# Minibinder changes against a Peptidase M15A C-terminal domain

The target is a Peptidase M15A C-terminal domain-containing protein from Pseudomonadota.

Target sequence: MYQCEHFKIQELVPPAIFEACGEGAWELLDERLLITLDRLRKLYGPITVNNWHVGQEREWSGLRTPESPFYSPTSQHTFGRAADCIFHRTDAESVRKHILADHDDPNFDLIGGIELGTSWLHFDVRNCERIKAFHP

Starting minibinder, the first parent: MKLKSVLKAKKPDYIDDIQEELSKQGYGTAFPNKPGRLVVRSWDDLSKILSFKYDEKTGEFVLIKEN

All structures and binding effects described here are computed predictions; none has been measured.

## The loop at Trp43

The candidate bearing p.Trp43Lys is predicted to underperform the parent, a plain loss, so the parent stays. Trp43 sits in a binder loop, its broad aromatic side chain lying against the target's Thr65 and Pro66. The model finds no reliable placement for Lys43. The likely reason is that a flexible, charged chain is a poor substitute for a flat aromatic one beside a proline.

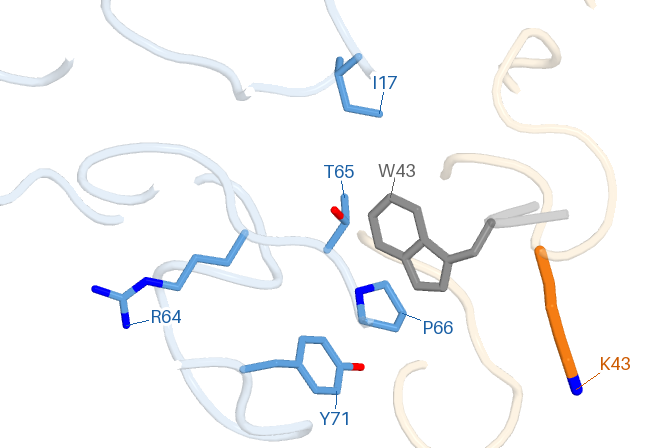
Close-up of p.Trp43Lys, with the old side chain in gray, the new one in orange and target residues Ile17, Arg64, Thr65, Pro66 and Tyr71 in blue. The close-ups each come from a single predicted structure, whose polar contacts are dashed; the text follows the consensus of the predictions, so the two can differ.

## Strand 1 beside the target's Glu31

If p.Pro32Asn is applied to the parent, binding is predicted to go up by a wide margin, and this candidate becomes the new parent. Pro32, in strand 1 of the binder, makes only marginal contact with the target's Glu31. Asn32 lies against that residue, and its side chain hydrogen-bonds to the Glu31 backbone. Elsewhere, the binder's Ser23 now touches target Phe79 and its Leu46 touches target Ala20. A plausible inference is that a polar side chain suits this spot better than proline's ring, which cannot offer a hydrogen bond.

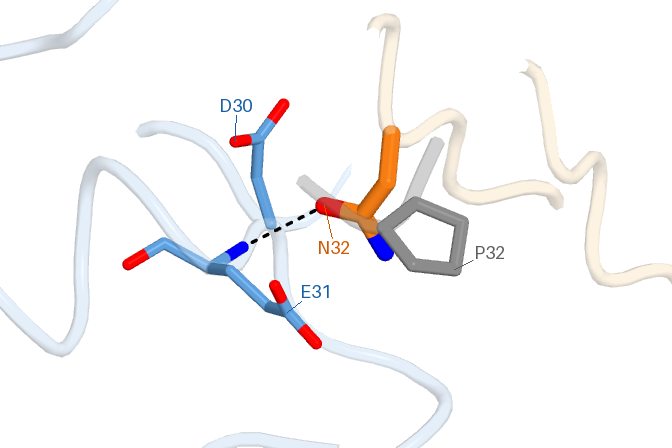
Close-up of p.Pro32Asn beside target residues Asp30 and Glu31.

## Strand 3 and the outer side of helix 2

p.Ile49Met is expected to improve binding, a plain gain, and it is carried forward. Ile49, in strand 3 of the binder, has no lasting contact with the target. Met49 rests against the target's Glu27. The longer, flexible methionine probably helps by reaching a surface that isoleucine does not.

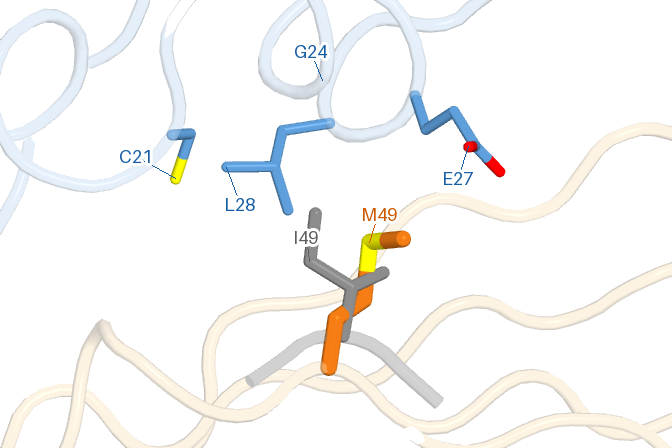
Close-up of p.Ile49Met with target residues Cys21, Gly24, Glu27 and Leu28.

p.Asp17Glu vs. the parent: equivalent, by prediction, and the parent is kept. Residue 17 is in helix 2 of the binder, yet neither the aspartate nor the glutamate holds on to any target residue. The change also keeps the negative charge, so a flat result is unsurprising.

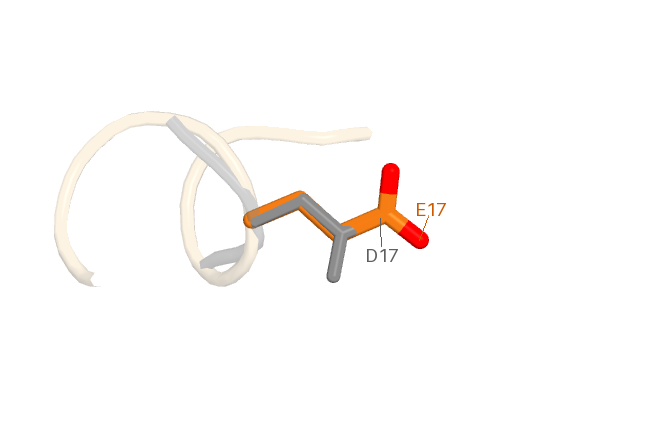
Close-up of p.Asp17Glu, where no target residue is close enough to be drawn.

## Strand 2 and the loop at residue 46

Next to the parent, the p.Arg41Ile + p.Leu46Tyr candidate is predicted to bind the target better, and it becomes the new parent. In strand 2 of the binder, Arg41 touches the target's Cys21 and Leu28; Ile41 keeps only Leu28. In the nearby loop, Leu46 touches target Ile17 and Ala20, and Tyr46 covers Ala16 as well. There are shifts around them: Met49 trades Glu27 for Cys21, and Trp43 loses a contact with Ile17. The larger aromatic at 46 may help by covering more of this small, nonpolar patch, but the two changes came together and neither can be credited alone.

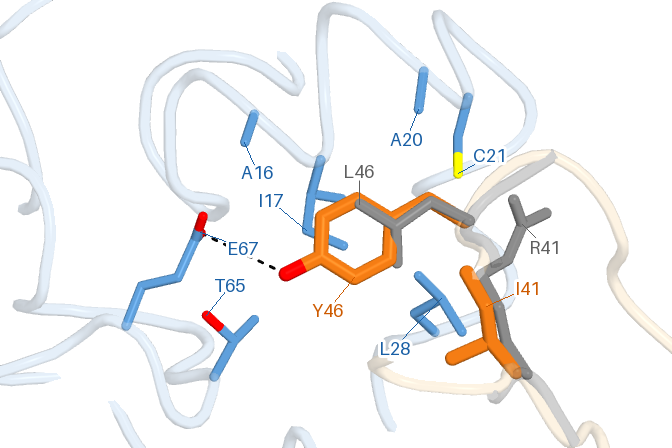
Close-up of p.Leu46Tyr and p.Arg41Ile with target residues Ala16, Ile17, Ala20, Cys21, Leu28, Thr65 and Glu67.

## Polar and charged positions near Glu31 and Glu27

In silico, the predicted affinity of the p.Asn32Ser + p.Lys65Arg candidate is on par with the parent, which stays. Asn32 hydrogen-bonds to the backbone of target Glu31, whereas the shorter Ser32 only grazes that residue. In strand 4, Lys65 forms a salt bridge with target Glu27, and Arg65 keeps it, as expected for a swap of like charges. The binder's Arg37 loses its own salt bridge to Glu27. With no net effect from the pair, the Asn32 hydrogen bond looks less decisive than its contacts suggest, though an offsetting benefit from Arg65 cannot be excluded.

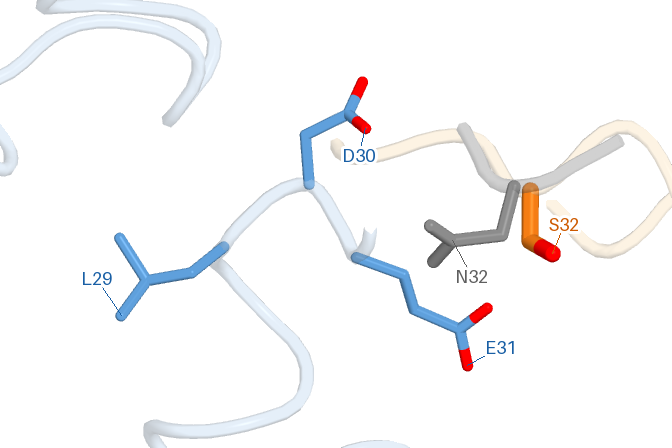
Close-up of p.Asn32Ser with target residues Leu29, Asp30 and Glu31.

## Helix 1 and the loops at residues 14 and 33

The candidate bearing p.Leu3Ile + p.Tyr14Asp + p.Asn33Lys is predicted to outperform the parent, a plain gain, and all three changes are carried forward. Residue 3 lies in helix 1 of the binder, and residues 14 and 33 lie in loops. None has a lasting target contact before or after the change. The contacts therefore do not explain the gain, and nothing here shows which of the three is responsible.

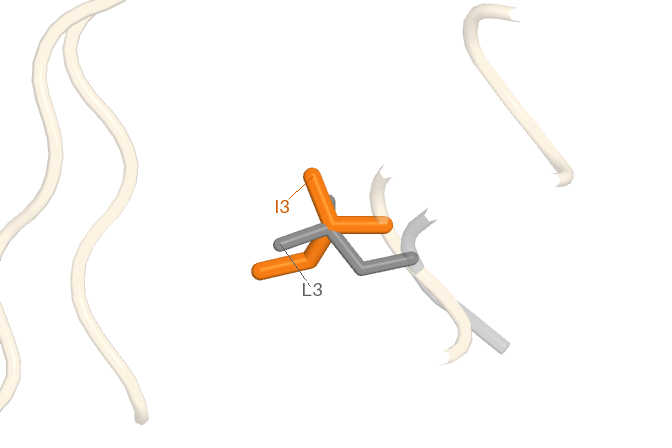
Close-up of p.Leu3Ile, where no target residue is close enough to be drawn.

## Strand 2 opposite Glu27

If p.Val39Ala is applied to the parent, binding is predicted to stay flat, and the parent is kept. Val39, in strand 2 of the binder, lies against the target's Glu27, and the smaller Ala39 still does. The binder's Ser51 also picks up a hydrogen bond to Glu27. A small nonpolar side chain seems to be enough here.

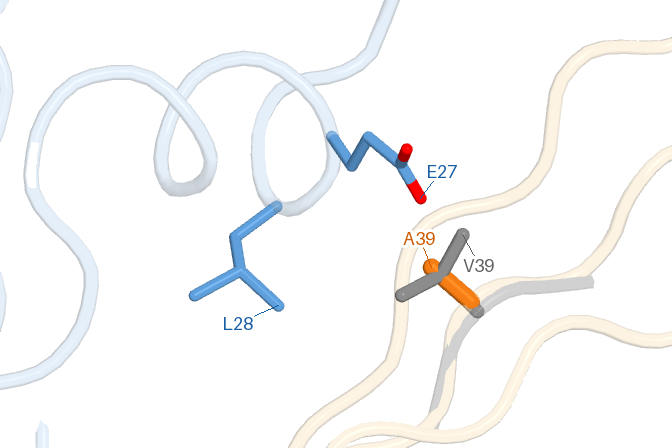
Close-up of p.Val39Ala with target residues Glu27 and Leu28.

## Positions away from the contact surface

p.Lys2Ile + p.Tyr27Phe is expected to leave binding as is, so the parent stays. Residue 2, in helix 1, and residue 27, in strand 1, have no lasting target contact in either form. That fits the flat result, even though one change removes a charge and the other a hydroxyl.

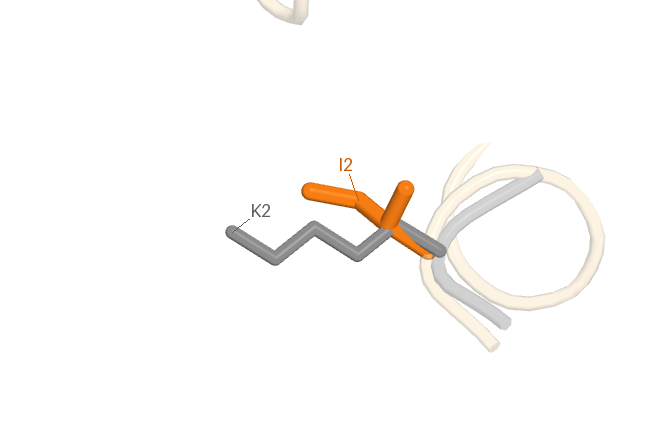
Close-up of p.Lys2Ile, where no target residue is close enough to be drawn.

p.Gly59Lys vs. the parent: equivalent, again by prediction, and the parent is kept. Residue 59 is in strand 4 of the binder. Neither the bare glycine nor the long, charged lysine makes a lasting contact with the target, so the added charge has no evident partner there.

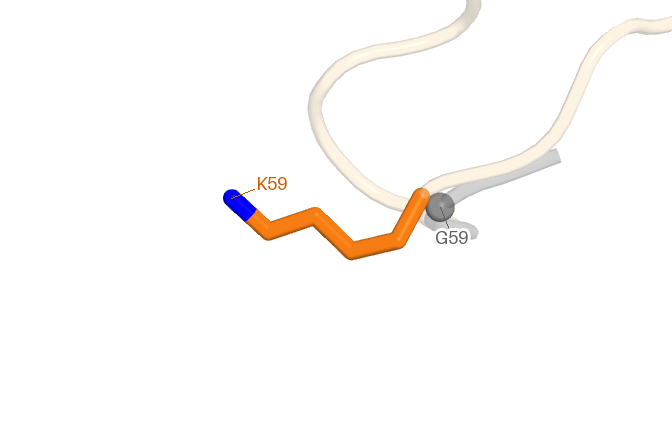
Close-up of p.Gly59Lys, where no target residue is close enough to be drawn.

## The aromatic pair, Trp43 and Tyr46

Next to the parent, the p.Trp43Glu + p.Tyr46Leu candidate is predicted to bind the target far worse, and it is dropped. In the parent, Trp43 covers target Thr65 and Pro66, while Tyr46 covers Ala16, Ile17 and Ala20 and hydrogen-bonds to Thr65 and Glu67. Neither Glu43 nor Leu46 has a reliable modelled placement. Losing two aromatic surfaces at once is the likely cause, but the pair does not show how much each contributes.

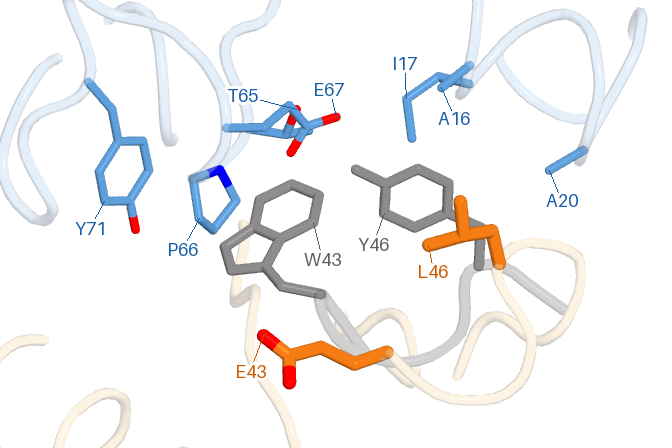
Close-up of p.Tyr46Leu and p.Trp43Glu with target residues Ala16, Ile17, Ala20, Thr65, Pro66, Glu67 and Tyr71.

## Strands 1 and 2, small side chains and charges

In silico, the predicted affinity of the p.Thr29Ser + p.Val39Ala candidate is on par with the parent, which stays. In strand 1, Thr29 and Ser29 alike only brush the target's Thr78 and Phe79. Ala39 keeps Val39's contact with Glu27, and Ser51 again gains a hydrogen bond to it. Tyr46 exchanges Ala20 for a contact with Glu67. Both changes are modest trims in size, consistent with little effect.

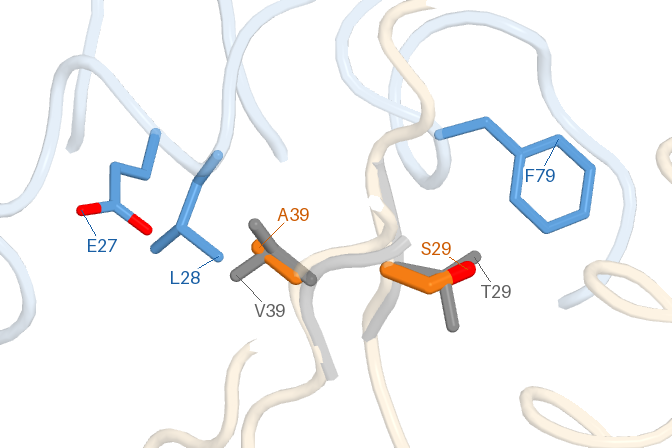
Close-up of p.Val39Ala and p.Thr29Ser with target residues Glu27, Leu28 and Phe79.

The candidate bearing p.Lys2Ile + p.Val39Ala is predicted to perform like the parent, which is kept. Residue 2 remains clear of the target, and Ala39 still lies against target Glu27. With the one contact preserved, a flat result is reasonable.

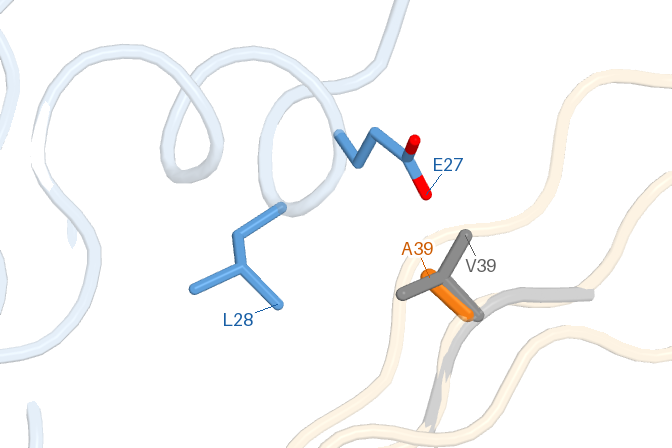
Close-up of p.Val39Ala with target residues Glu27 and Leu28.

If p.Arg37Lys is applied to the parent, binding is predicted to stay flat, and the parent stays. Arg37, in strand 2, has no lasting contact in this parent, while Lys37 forms a salt bridge with target Glu27. The new bridge brings no predicted gain, and the contacts do not show why.

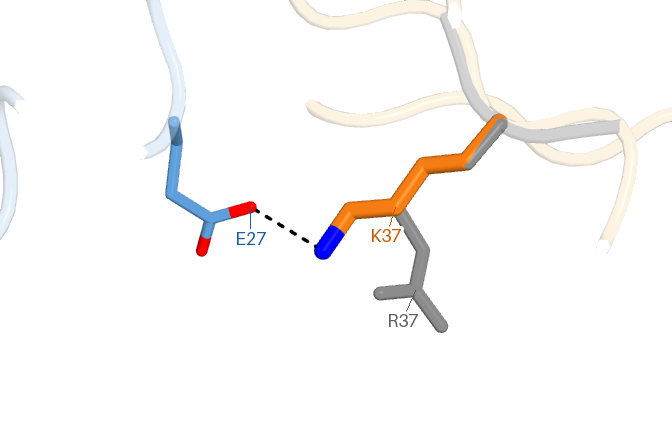
Close-up of p.Arg37Lys with target residue Glu27.

p.Thr29Ser is expected to leave binding as is, and the parent is kept. Tested alone, Ser29 has the same slight contact with target Thr78 and Phe79 as Thr29. The lost methyl group seems to matter little.

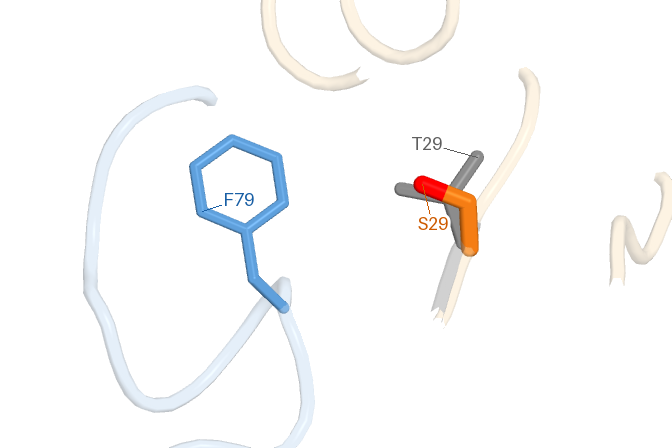
Close-up of p.Thr29Ser with target residue Phe79.

## Strand 1 at Phe31

p.Phe31Leu vs. the parent: much weaker, by prediction, and the parent stays. Phe31 scarcely meets the target's Asp30; Leu31 scarcely meets Asp30 and Glu31. Elsewhere, Met49 loses target Cys21, and the binder's Lys33 comes close to target Arg32, which has the same charge. These shifts point the right way but hardly account for so large a loss.

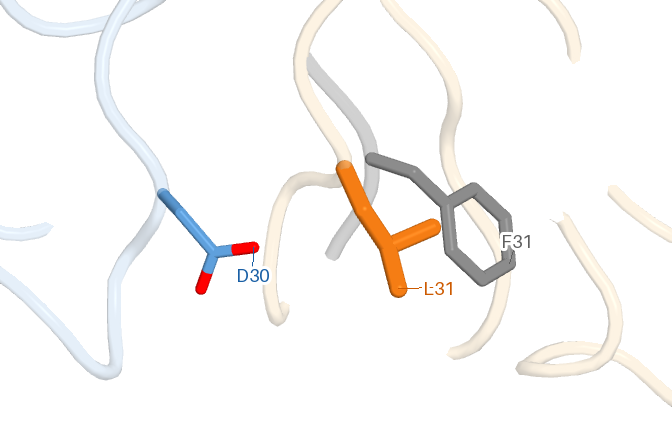
Close-up of p.Phe31Leu with target residue Asp30.

## The overall best

The best design is the parent that carries p.Leu3Ile, p.Tyr14Asp, p.Pro32Asn, p.Asn33Lys, p.Arg41Ile, p.Leu46Tyr and p.Ile49Met. It is predicted to bind far better than the starting design, through a confidently modelled interface.

Best design: MKIKSVLKAKKPDDIDDIQEELSKQGYGTAFNKKPGRLVVISWDDYSKMLSFKYDEKTGEFVLIKEN

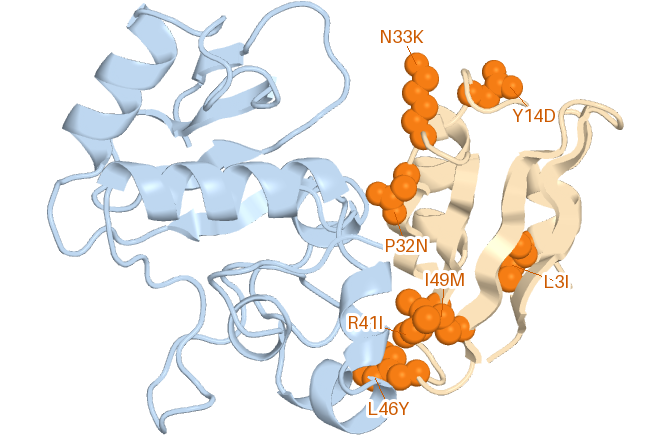
The whole final complex, with the target in pale blue, the binder in pale orange and the side chains that differ from the start as orange spheres.

## What this target wants from a binder

The predictions favor an aromatic side chain at binder position 43, against target Thr65 and Pro66: lysine there is costly alone, and glutamate appears in a much weaker pair. At 46, tyrosine fits the patch of Ala16, Ile17 and Ala20 and can hydrogen-bond to Thr65 and Glu67, though it was never tested alone.

At 49, methionine is favored over isoleucine for its reach toward the target's helices. Position 32 should not be proline; asparagine is well supported, and serine may serve. Phe31 is best left alone, even though its contacts do not reveal why. At 39, a small nonpolar residue suffices beside Glu27, and extra salt bridges to that glutamate bring no clear predicted benefit.

Helix 2 supplies the polar side of the interface. Asp16 pairs with target Arg81 and Asn127, Gln19 meets Phe79 and Arg81, Glu20 lies against Thr74, and Ser23 hydrogen-bonds to Tyr71 and the Pro73 backbone. None of these four was varied, so their value is inferred from contacts alone, and keeping them is the cautious choice.